The target is an archaeal Metanogen output domain-containing protein.

Target sequence: MASKRLMQLKFIANIFQYSLKEIKETLGFEALTMIFRRVGESVGEQIVGRFKGKYESIEEFCKLMIEHVISPVVGEDAVRCDISGNTLTFTLDACPYKKAGFPIKDMSFFCHYTEGMLDTAIKEAFPGKEFAMDLPDQLISKEGCDTCVFKVTQS

Starting minibinder: MSRFFDFLIDLFEFMMVYIMYRLAEEDGDGSEFYREFFDESKQRLKERYGLDDDELDELLEIFESVFR

In silico complex, binder last:
């Protein structure tokens, strides 16, 4: 039993060590974006569950997101949320994946985790409202971009 | 294939939450939010896939070598 579990762990470790490269080469970049999107959605749901009862307004929810979720991994001065009319804009001046040492320009599928997390968190936090996230055109993973900008619009 | 895909999702969630936990510890003042989240994601792997703490500790050591 112990040697079977050790072989299972070594198999898992092989997935970790090569999974991003192998999945990209085998299934394609789009499969990785789907995986990271799904992970982001799962995390977003769990975040809302933890904040239940701690917010009433969109502004209060954004403060919780910045304080507990985003700011600890990018820095207090590297994130803001601006609310203008029916649009929420999250602006990040740093990329947590780049800070962790990932070559983010080659591994931009990480950005789909962030998108999935924000999109799902907003929708789950305010289920009676209709939100849609724009496709981001400013991401640190892109050439010439120094920020990530995620816009969510209430329709 | 569905079970393998579910495992990949759970594993990648564990990986992402661990990365966030480590960033908060190393670049900031730590985060109780991410520590609790990491503990829950770890427990989920144990319950769903029959892993124990020693197996997960070995997984994290391997992940840290890739992460660094």
């Amino acid at each position: 039993m112990a040697s079977k579990r050790l072989m299972q762990l070594k198999f898992i470790a092989n997935i970790f060590q090569y999974s991003l490269k192998e999945i990209k080469e085998t299934l394609g970049f789009e499969a990785l974006t789907m995986i990271f999107r799904r992970v982001g959605e799962s995390v977003g749901e769990q975040i809302v569950g933890r904040f239940k009862g701690k917010y009433e307004s969109i502004e209060e929810f954004c403060k919780l997101m910045i304080e507990h979720v985003i700011s600890p991994v990018v820095g207090e001065d590297a994130v803001r949320c601006d609310i203008s009319g029916n649009t929420l804009t999250f602006t990040l001046d740093a990329c947590p994946y780049k800070k962790a040492g990932f070559p983010i320009k080659d591994m931009s599928f990480f950005c789909h985790y962030t998108e999935g997390m924000l999109d799902t968190a907003i929708k789950e936090a305010f289920p009676g409202k209709e939100f849609a996230m724009d496709l981001p055109d400013q991401l640190i993973s892109k050439e010439g971009c120094d920020t990530c900008v995620f816009k969510v619009t209430q329709s | 294939m569905s079970r393998f895909f579910d495992f990949l999702i759970d594993l990648f969630e564990f990986m992402m939450v661990y990365i966030m936990y480590r960033l908060a510890e190393e670049d900031g003042d730590g985060s109780e939010f991410y520590r609790e989240f990491f503990d829950e994601s770890k427990q989920r792997l144990k319950e769903r896939y029959g892993l124990d703490d020693d197996e997960l500790d070995e997984l994290l050591e391997i992940f840290e070598s890739v992460f660094r």

All structures and binding effects described here are computed, and none is measured.

The first round makes L59F in the binder's third helix, where the leucine rests against target L9. In this binder, L59F is predicted to leave binding essentially unchanged. The phenylalanine reaches target A13 and F16 instead, while binder I9 loses target V39. One hydrophobic contact seems simply to replace another, and the mutation is not kept.

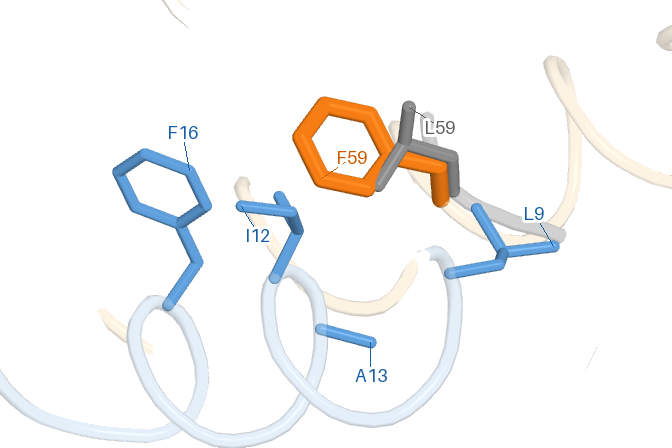
L59F near target L9, I12, A13 and F16, with the old side chain in gray, the new one in orange and target residues in blue. Here and below, any dashes link polar atoms that lie close in one sampled model; the text follows the consensus of the predictions, so the two can differ.

F37D changes a second-helix phenylalanine that lies across target V43, Q46 and R50. The variant should bind about as well as the best design so far, according to the model. The aspartate gives up that packing but forms a salt bridge with target R50, which may compensate. The starting design stays.

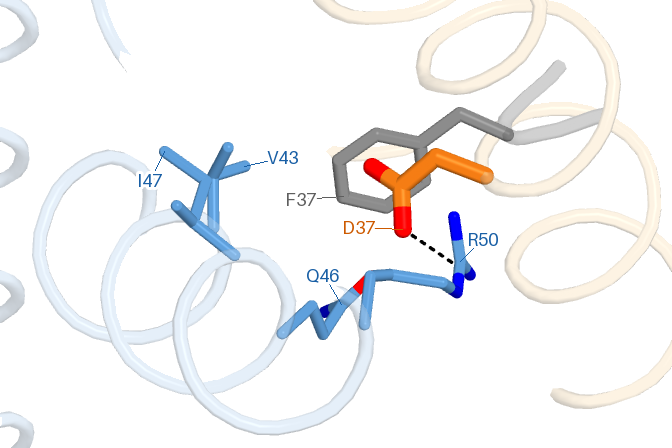
F37D with target V43, Q46, I47 and R50.

L59E puts a charge in place of the leucine next to target L9. The predicted result for this variant is no real gain or loss, so it is set aside. The glutamate makes no lasting contact and the binder shifts, bringing its Y18, I19 and E26 against target I12, F16 and R5 while other contacts lapse. With both a ring and an acid tolerated, position 59 appears to contribute little here.

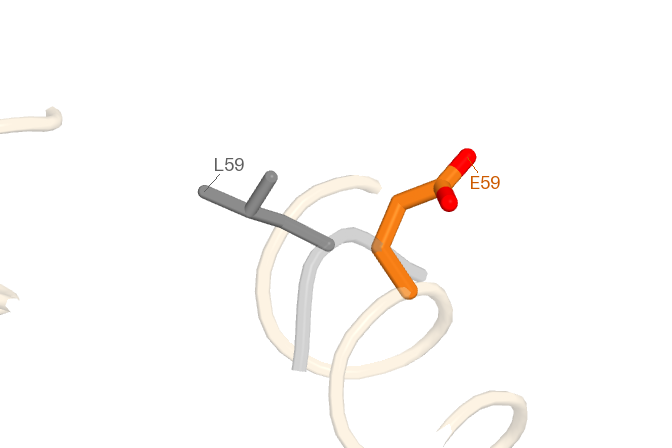
L59E, with the old binder overlaid on the new pose and no target residue near enough to draw.

The next round combines E13L, I19P and L51V. In the first helix, binder E13 hydrogen-bonds to target S42 and Q46 and touches V43, and binder I19 meets target F102. Binder L51 sits in a loop, clear of the target. The predicted affinity of this combination trails that of the best design so far by a wide margin. No reliable binding arrangement emerges. Proline probably disrupts the main binding helix, and leucine cannot make the glutamate's hydrogen bonds, but the effects cannot be separated.

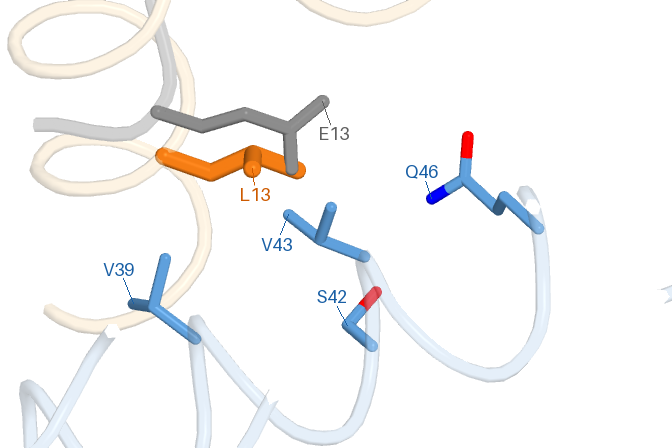
E13L with target V39, S42, V43 and Q46.

F33I changes a second-helix ring that contacts target R50, F51, H68 and V69. In this binder, F33I boosts predicted binding, and the variant becomes the best design so far. Isoleucine keeps only target R50 and F51, and the salt bridge from binder E40 to R50 is lost, but binder F37 now reaches target I47 and binder M16 reaches V39. The smaller side chain may let its neighbors settle more closely against the target.

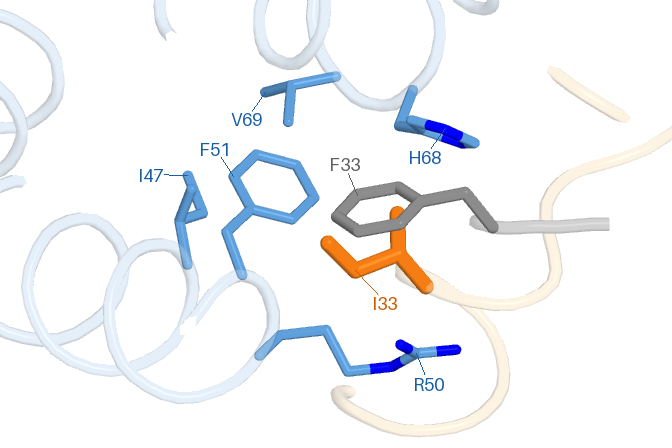
F33I with target I47, R50, F51, H68 and V69.

F67L alters the end of the third helix, where the phenylalanine no longer holds a consistent target contact. The F67L variant is expected to bind about as tightly as the best design so far. Leucine touches target F102, but this peripheral contact apparently adds too little to matter, and it is not carried forward.

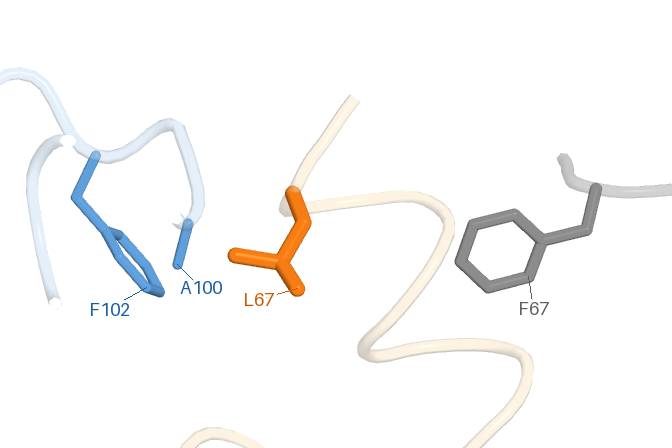
F67L with target A100 and F102, the old binder overlaid on the new pose.

F12L, E13M and D27E all fall in the first helix. Binder F12 sits among target L20, L32, I35 and F36. Binder E13 touches target V39 and V43 and hydrogen-bonds to S42 and Q46, while binder D27 pairs with target K99. This variant is one to drop, as it is predicted to bind worse. The leucine only grazes target I35 and V39, the methionine retains packing without the hydrogen bonds, and the new glutamate preserves the salt bridge. The losses at 12 and 13 are the likelier causes, though neither is isolated.

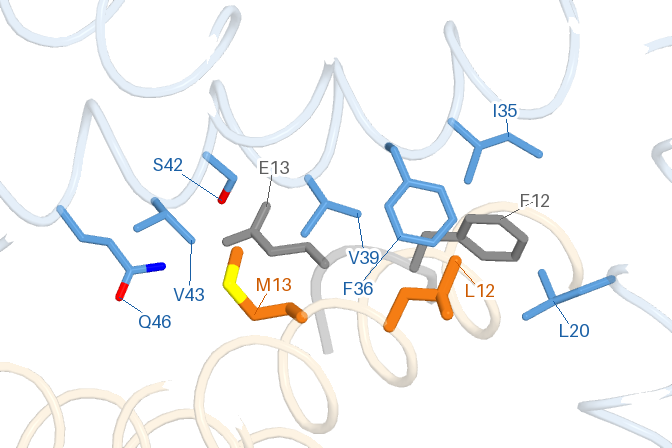
F12L and E13M with target L20, I35, F36, V39, S42, V43 and Q46.

I62A trims a third-helix isoleucine that has no persistent target contact at this stage. The computed affinity with I62A roughly equals that of the best design so far. Alanine just brushes target I15, and binder Y18 picks up target I12. There was probably little to lose here, and the isoleucine stays.

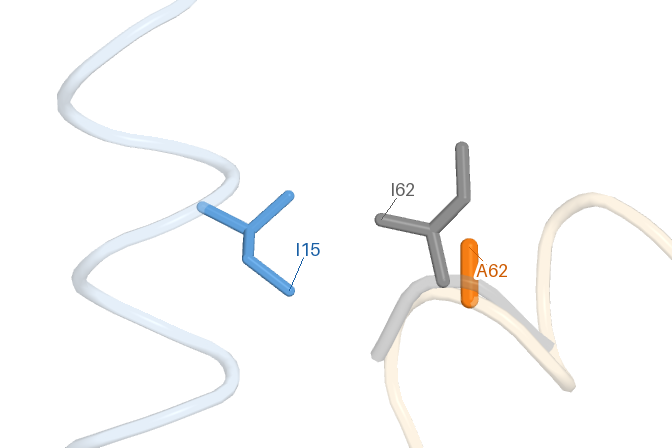
I62A with target I15.

A24V, D27F and F67E come together. Binder A24 touches target P72, binder D27 forms the salt bridge with target K99, and binder F67 is not engaged. In this binder, the mutations are predicted to have little net effect, and none is kept. Valine still meets P72, the new phenylalanine leans on K99, and the glutamate skims target K4. Binder E25 also gains a salt bridge with target R5. The charge pair at 27 thus looks dispensable, at least alongside these changes.

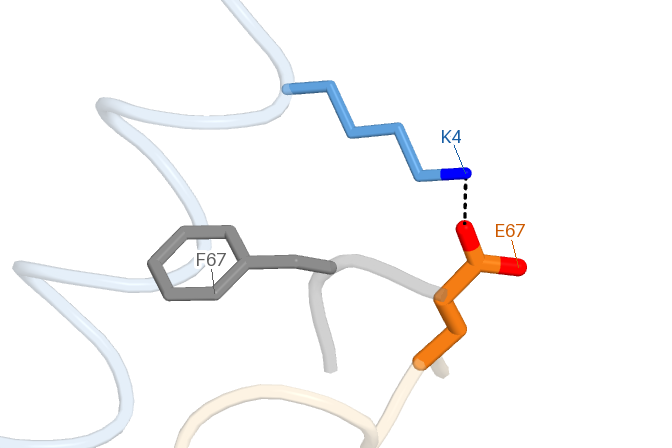
F67E with target K4, the old binder overlaid on the new pose.

The next round makes I9L, V66M and F67I. Binder I9, in the first helix, touches target R38, while V66 and F67 in the third helix make no stable contact. By prediction, the variant should bind more tightly than the best design so far, and all these mutations are carried forward. The leucine adds target I35, the methionine reaches L20 and F102, and the isoleucine meets A100. Binder F4 also gains target Q8 and F11, and binder F5 gains M34. Broader hydrophobic coverage is a plausible explanation, but no single mutation can take the credit.

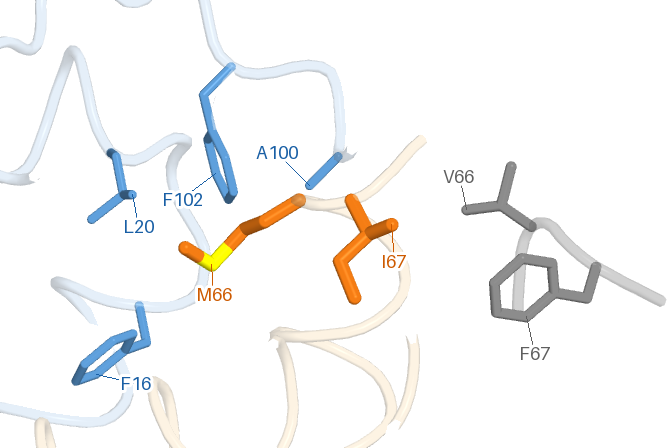
V66M and F67I with target F16, L20, A100 and F102, the old binder overlaid on the new pose.

E40P replaces a second-helix glutamate that only lightly contacts target Q46. The E40P variant is a clear drop, with far weaker predicted binding. Proline makes no lasting contact, and distant binder F4 loses target Q8, F11 and I12, although binder D29 and E32 gain P72 and H68. Proline lacks the backbone hydrogen that a helix needs, so it probably distorts this one and disturbs how the whole binder sits.

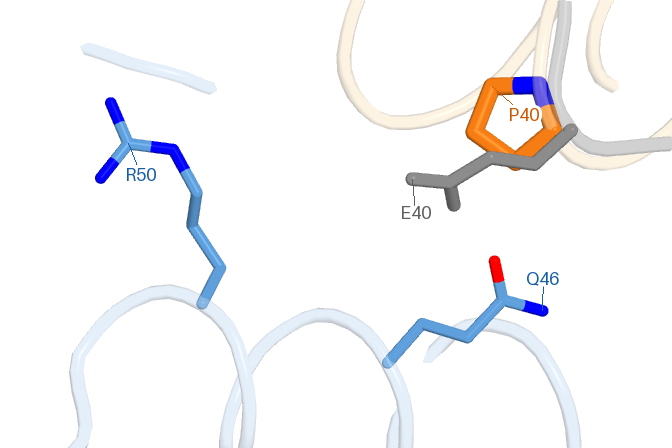
E40P with target Q46 and R50.

Among M1E, M15F and S65L, only M15F changes an interface residue, a first-helix methionine against target F16 and F36. The predicted affinity conferred by the set about matches that of the best design so far. The new ring contacts target L20, F102 and F110 instead, while positions 1 and 65 stay clear of the target. This looks like an even trade within a hydrophobic region, and the set is not adopted.

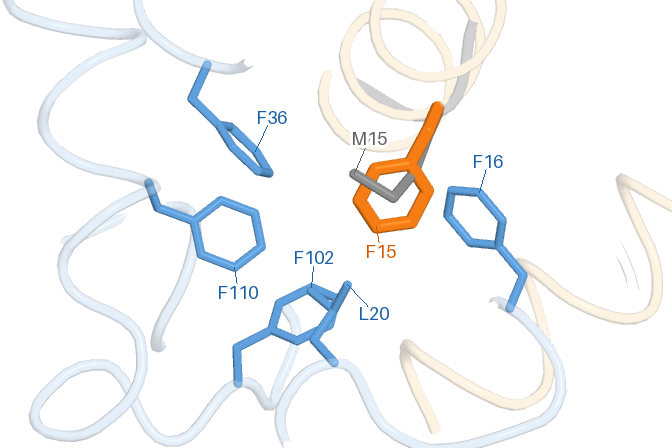
M15F with target F16, L20, F36, F102 and F110.

L11Q, L23A and I67Y follow. In the first helix, binder L11 lies against target I12 and F16, and binder L23 nestles among target V73, P96, K99 and A100. Binder I67 touches target A100. In this binder, the combination reduces predicted binding and is discarded. Glutamine keeps the same partners and tyrosine adds target F102, but alanine retains only V73. The vacated space at 23 may be responsible, as may a polar amide against the hydrophobic residues facing 11.

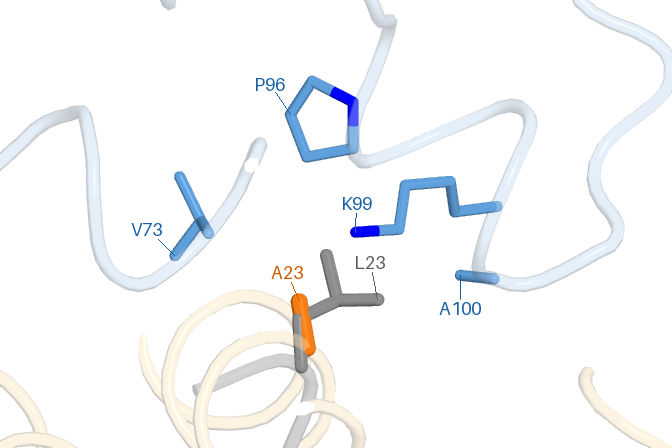
L23A with target V73, P96, K99 and A100.

The next round makes L9I, L23D and A24V. Binder L9 touches target I35 and R38, binder L23 occupies the site around target V73 and P96, and binder A24 meets target P72. The variant is expected to bind much less tightly than the best design so far. Positions 9 and 24 keep their partners, but the aspartate loses all of the leucine's, even with the positive K99 nearby. Isoleucine at 9 and valine at 24 were both tolerated earlier, so suspicion falls on a short, charged side chain in a site suited to a hydrophobic one.

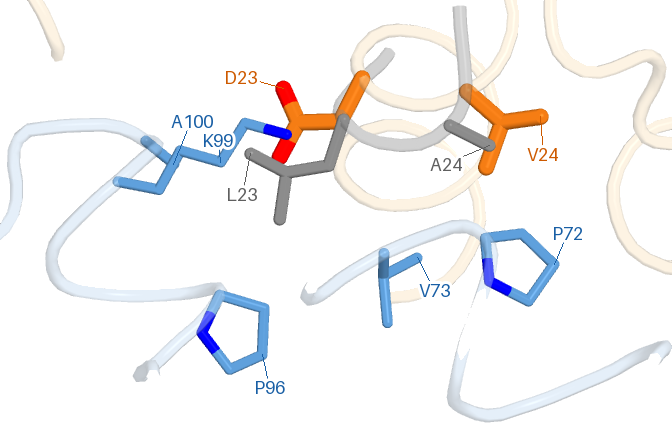
L23D and A24V with target P72, V73, P96, K99 and A100.

F12I, D27N and F37L are tried together. Binder F12 contacts target F16, L32, I35 and F36, binder D27 pairs with target K99, and binder F37 covers target V43, Q46 and I47. The variant brings neither gain nor loss of note in predicted binding, and is not kept. Isoleucine holds most of the ring's partners and adds target V39, unlike the earlier leucine at 12. Asparagine hydrogen-bonds to target K99 and the backbone of P72 and V73, while the leucine at 37 retains only Q46. Gains and losses may be cancelling.

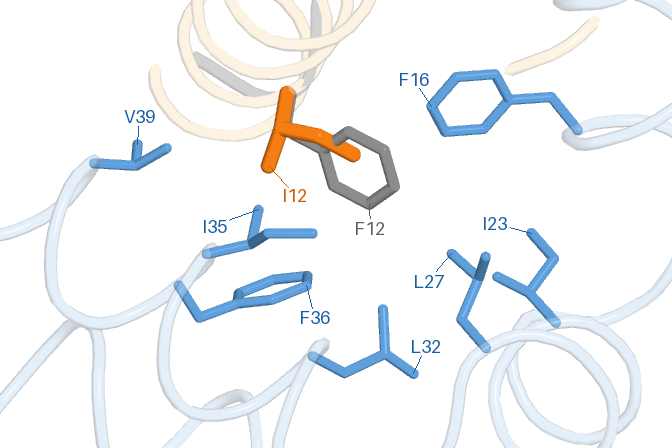
F12I with target F16, I23, L27, L32, I35, F36 and V39.

D27N is then tested alone, removing the charge that pairs with target K99. The modelled affinity with D27N is about equal to that of the best design so far. The amide again bonds to K99 and the backbone of target P72 and V73, apparently a fair substitute for the salt bridge. The aspartate stays.

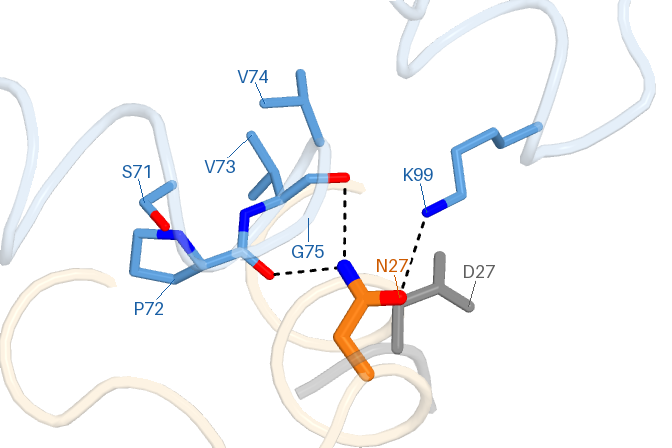
D27N with target S71, P72, V73, V74, G75 and K99.

F4Y, F5K and F37D each replace a phenylalanine. At the start of the first helix, binder F4 contacts target Q8, F11 and I12, and binder F5 contacts target M34 and I35. Binder F37 lies on target V43, Q46 and I47. In this binder, the combination sharply reduces predicted binding. Neither the tyrosine nor the lysine stays engaged, while the aspartate again pairs with target R50. F37D was neutral in the starting design, so the losses at 4 and 5 may be to blame, though F37 may also matter more by now.

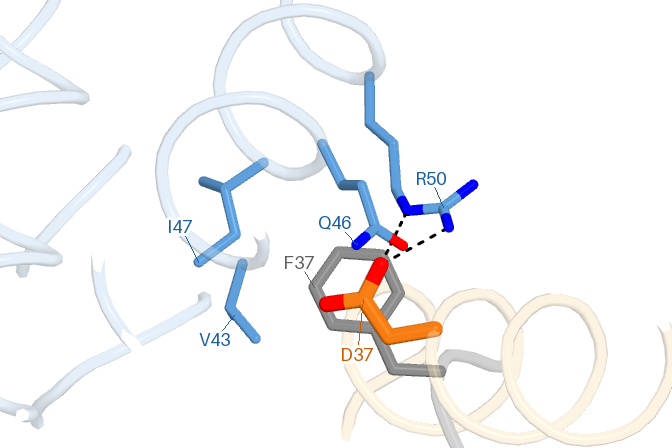
F37D with target V43, Q46, I47 and R50.

F37R changes only the ring over target V43, Q46 and I47. The F37R variant should, by the computation, bind far less tightly than the best design so far. Arginine hydrogen-bonds to target Q46 but gives up V43 and I47, and binder F4 and F7 lose contacts too. Since variants with leucine or aspartate here have held level, lost packing is unlikely to be the whole reason. A positive charge near target R50 may add repulsion.

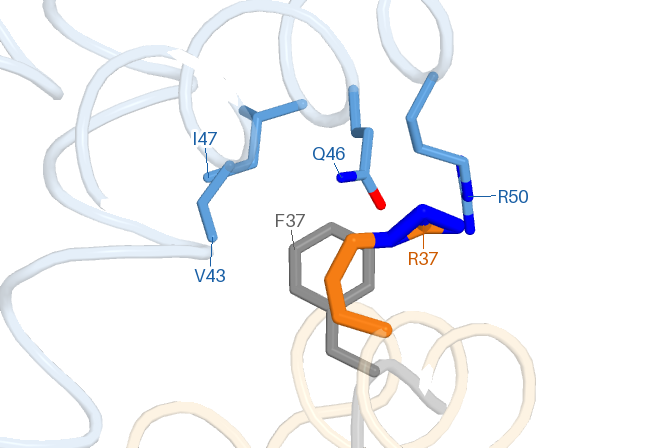
F37R with target V43, Q46, I47 and R50.

The best design overall carries I9L, F33I, V66M and F67I. It is predicted to bind better than the start, with a confidently modelled interface.

Final sequence: MSRFFDFLLDLFEFMMVYIMYRLAEEDGDGSEIYREFFDESKQRLKERYGLDDDELDELLEIFESMIR

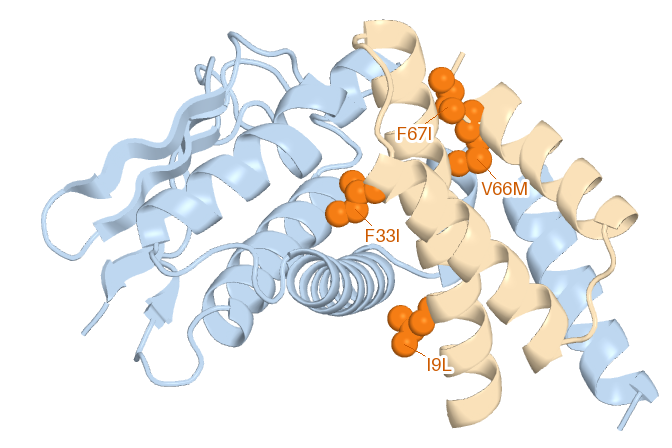
The final complex, with the target in pale blue, the binder in pale orange and the side chains that differ from the start as orange spheres.

The predictions favor a largely hydrophobic binder face led by the first helix. Binder F4, F5, L9, L11 and F12 cover target F11, I12, F16, M34, I35 and F36, while binder M15, M16, I19 and M20 extend the surface to target Y97, F102, F110 and Y113. Position 23 appears to want a leucine-sized hydrophobic side chain beside target V73 and P96. Glutamate at 13 is worth retaining for its hydrogen bonds to target S42 and Q46, though it was never changed alone.

In the second helix, the predictions prefer isoleucine to phenylalanine at 33, beside target R50 and F51, and support keeping F37 over target V43 and I47. Binder M66 and I67, introduced with L9, add hydrophobic contact with target L20, A100 and F102. Position 27 is permissive, as are 59 and 62 in the designs where they were changed. The predictions argue against proline within the helices and arginine at 37, and, less directly, against small or charged residues at 23 and more polar ones at 4 and 5.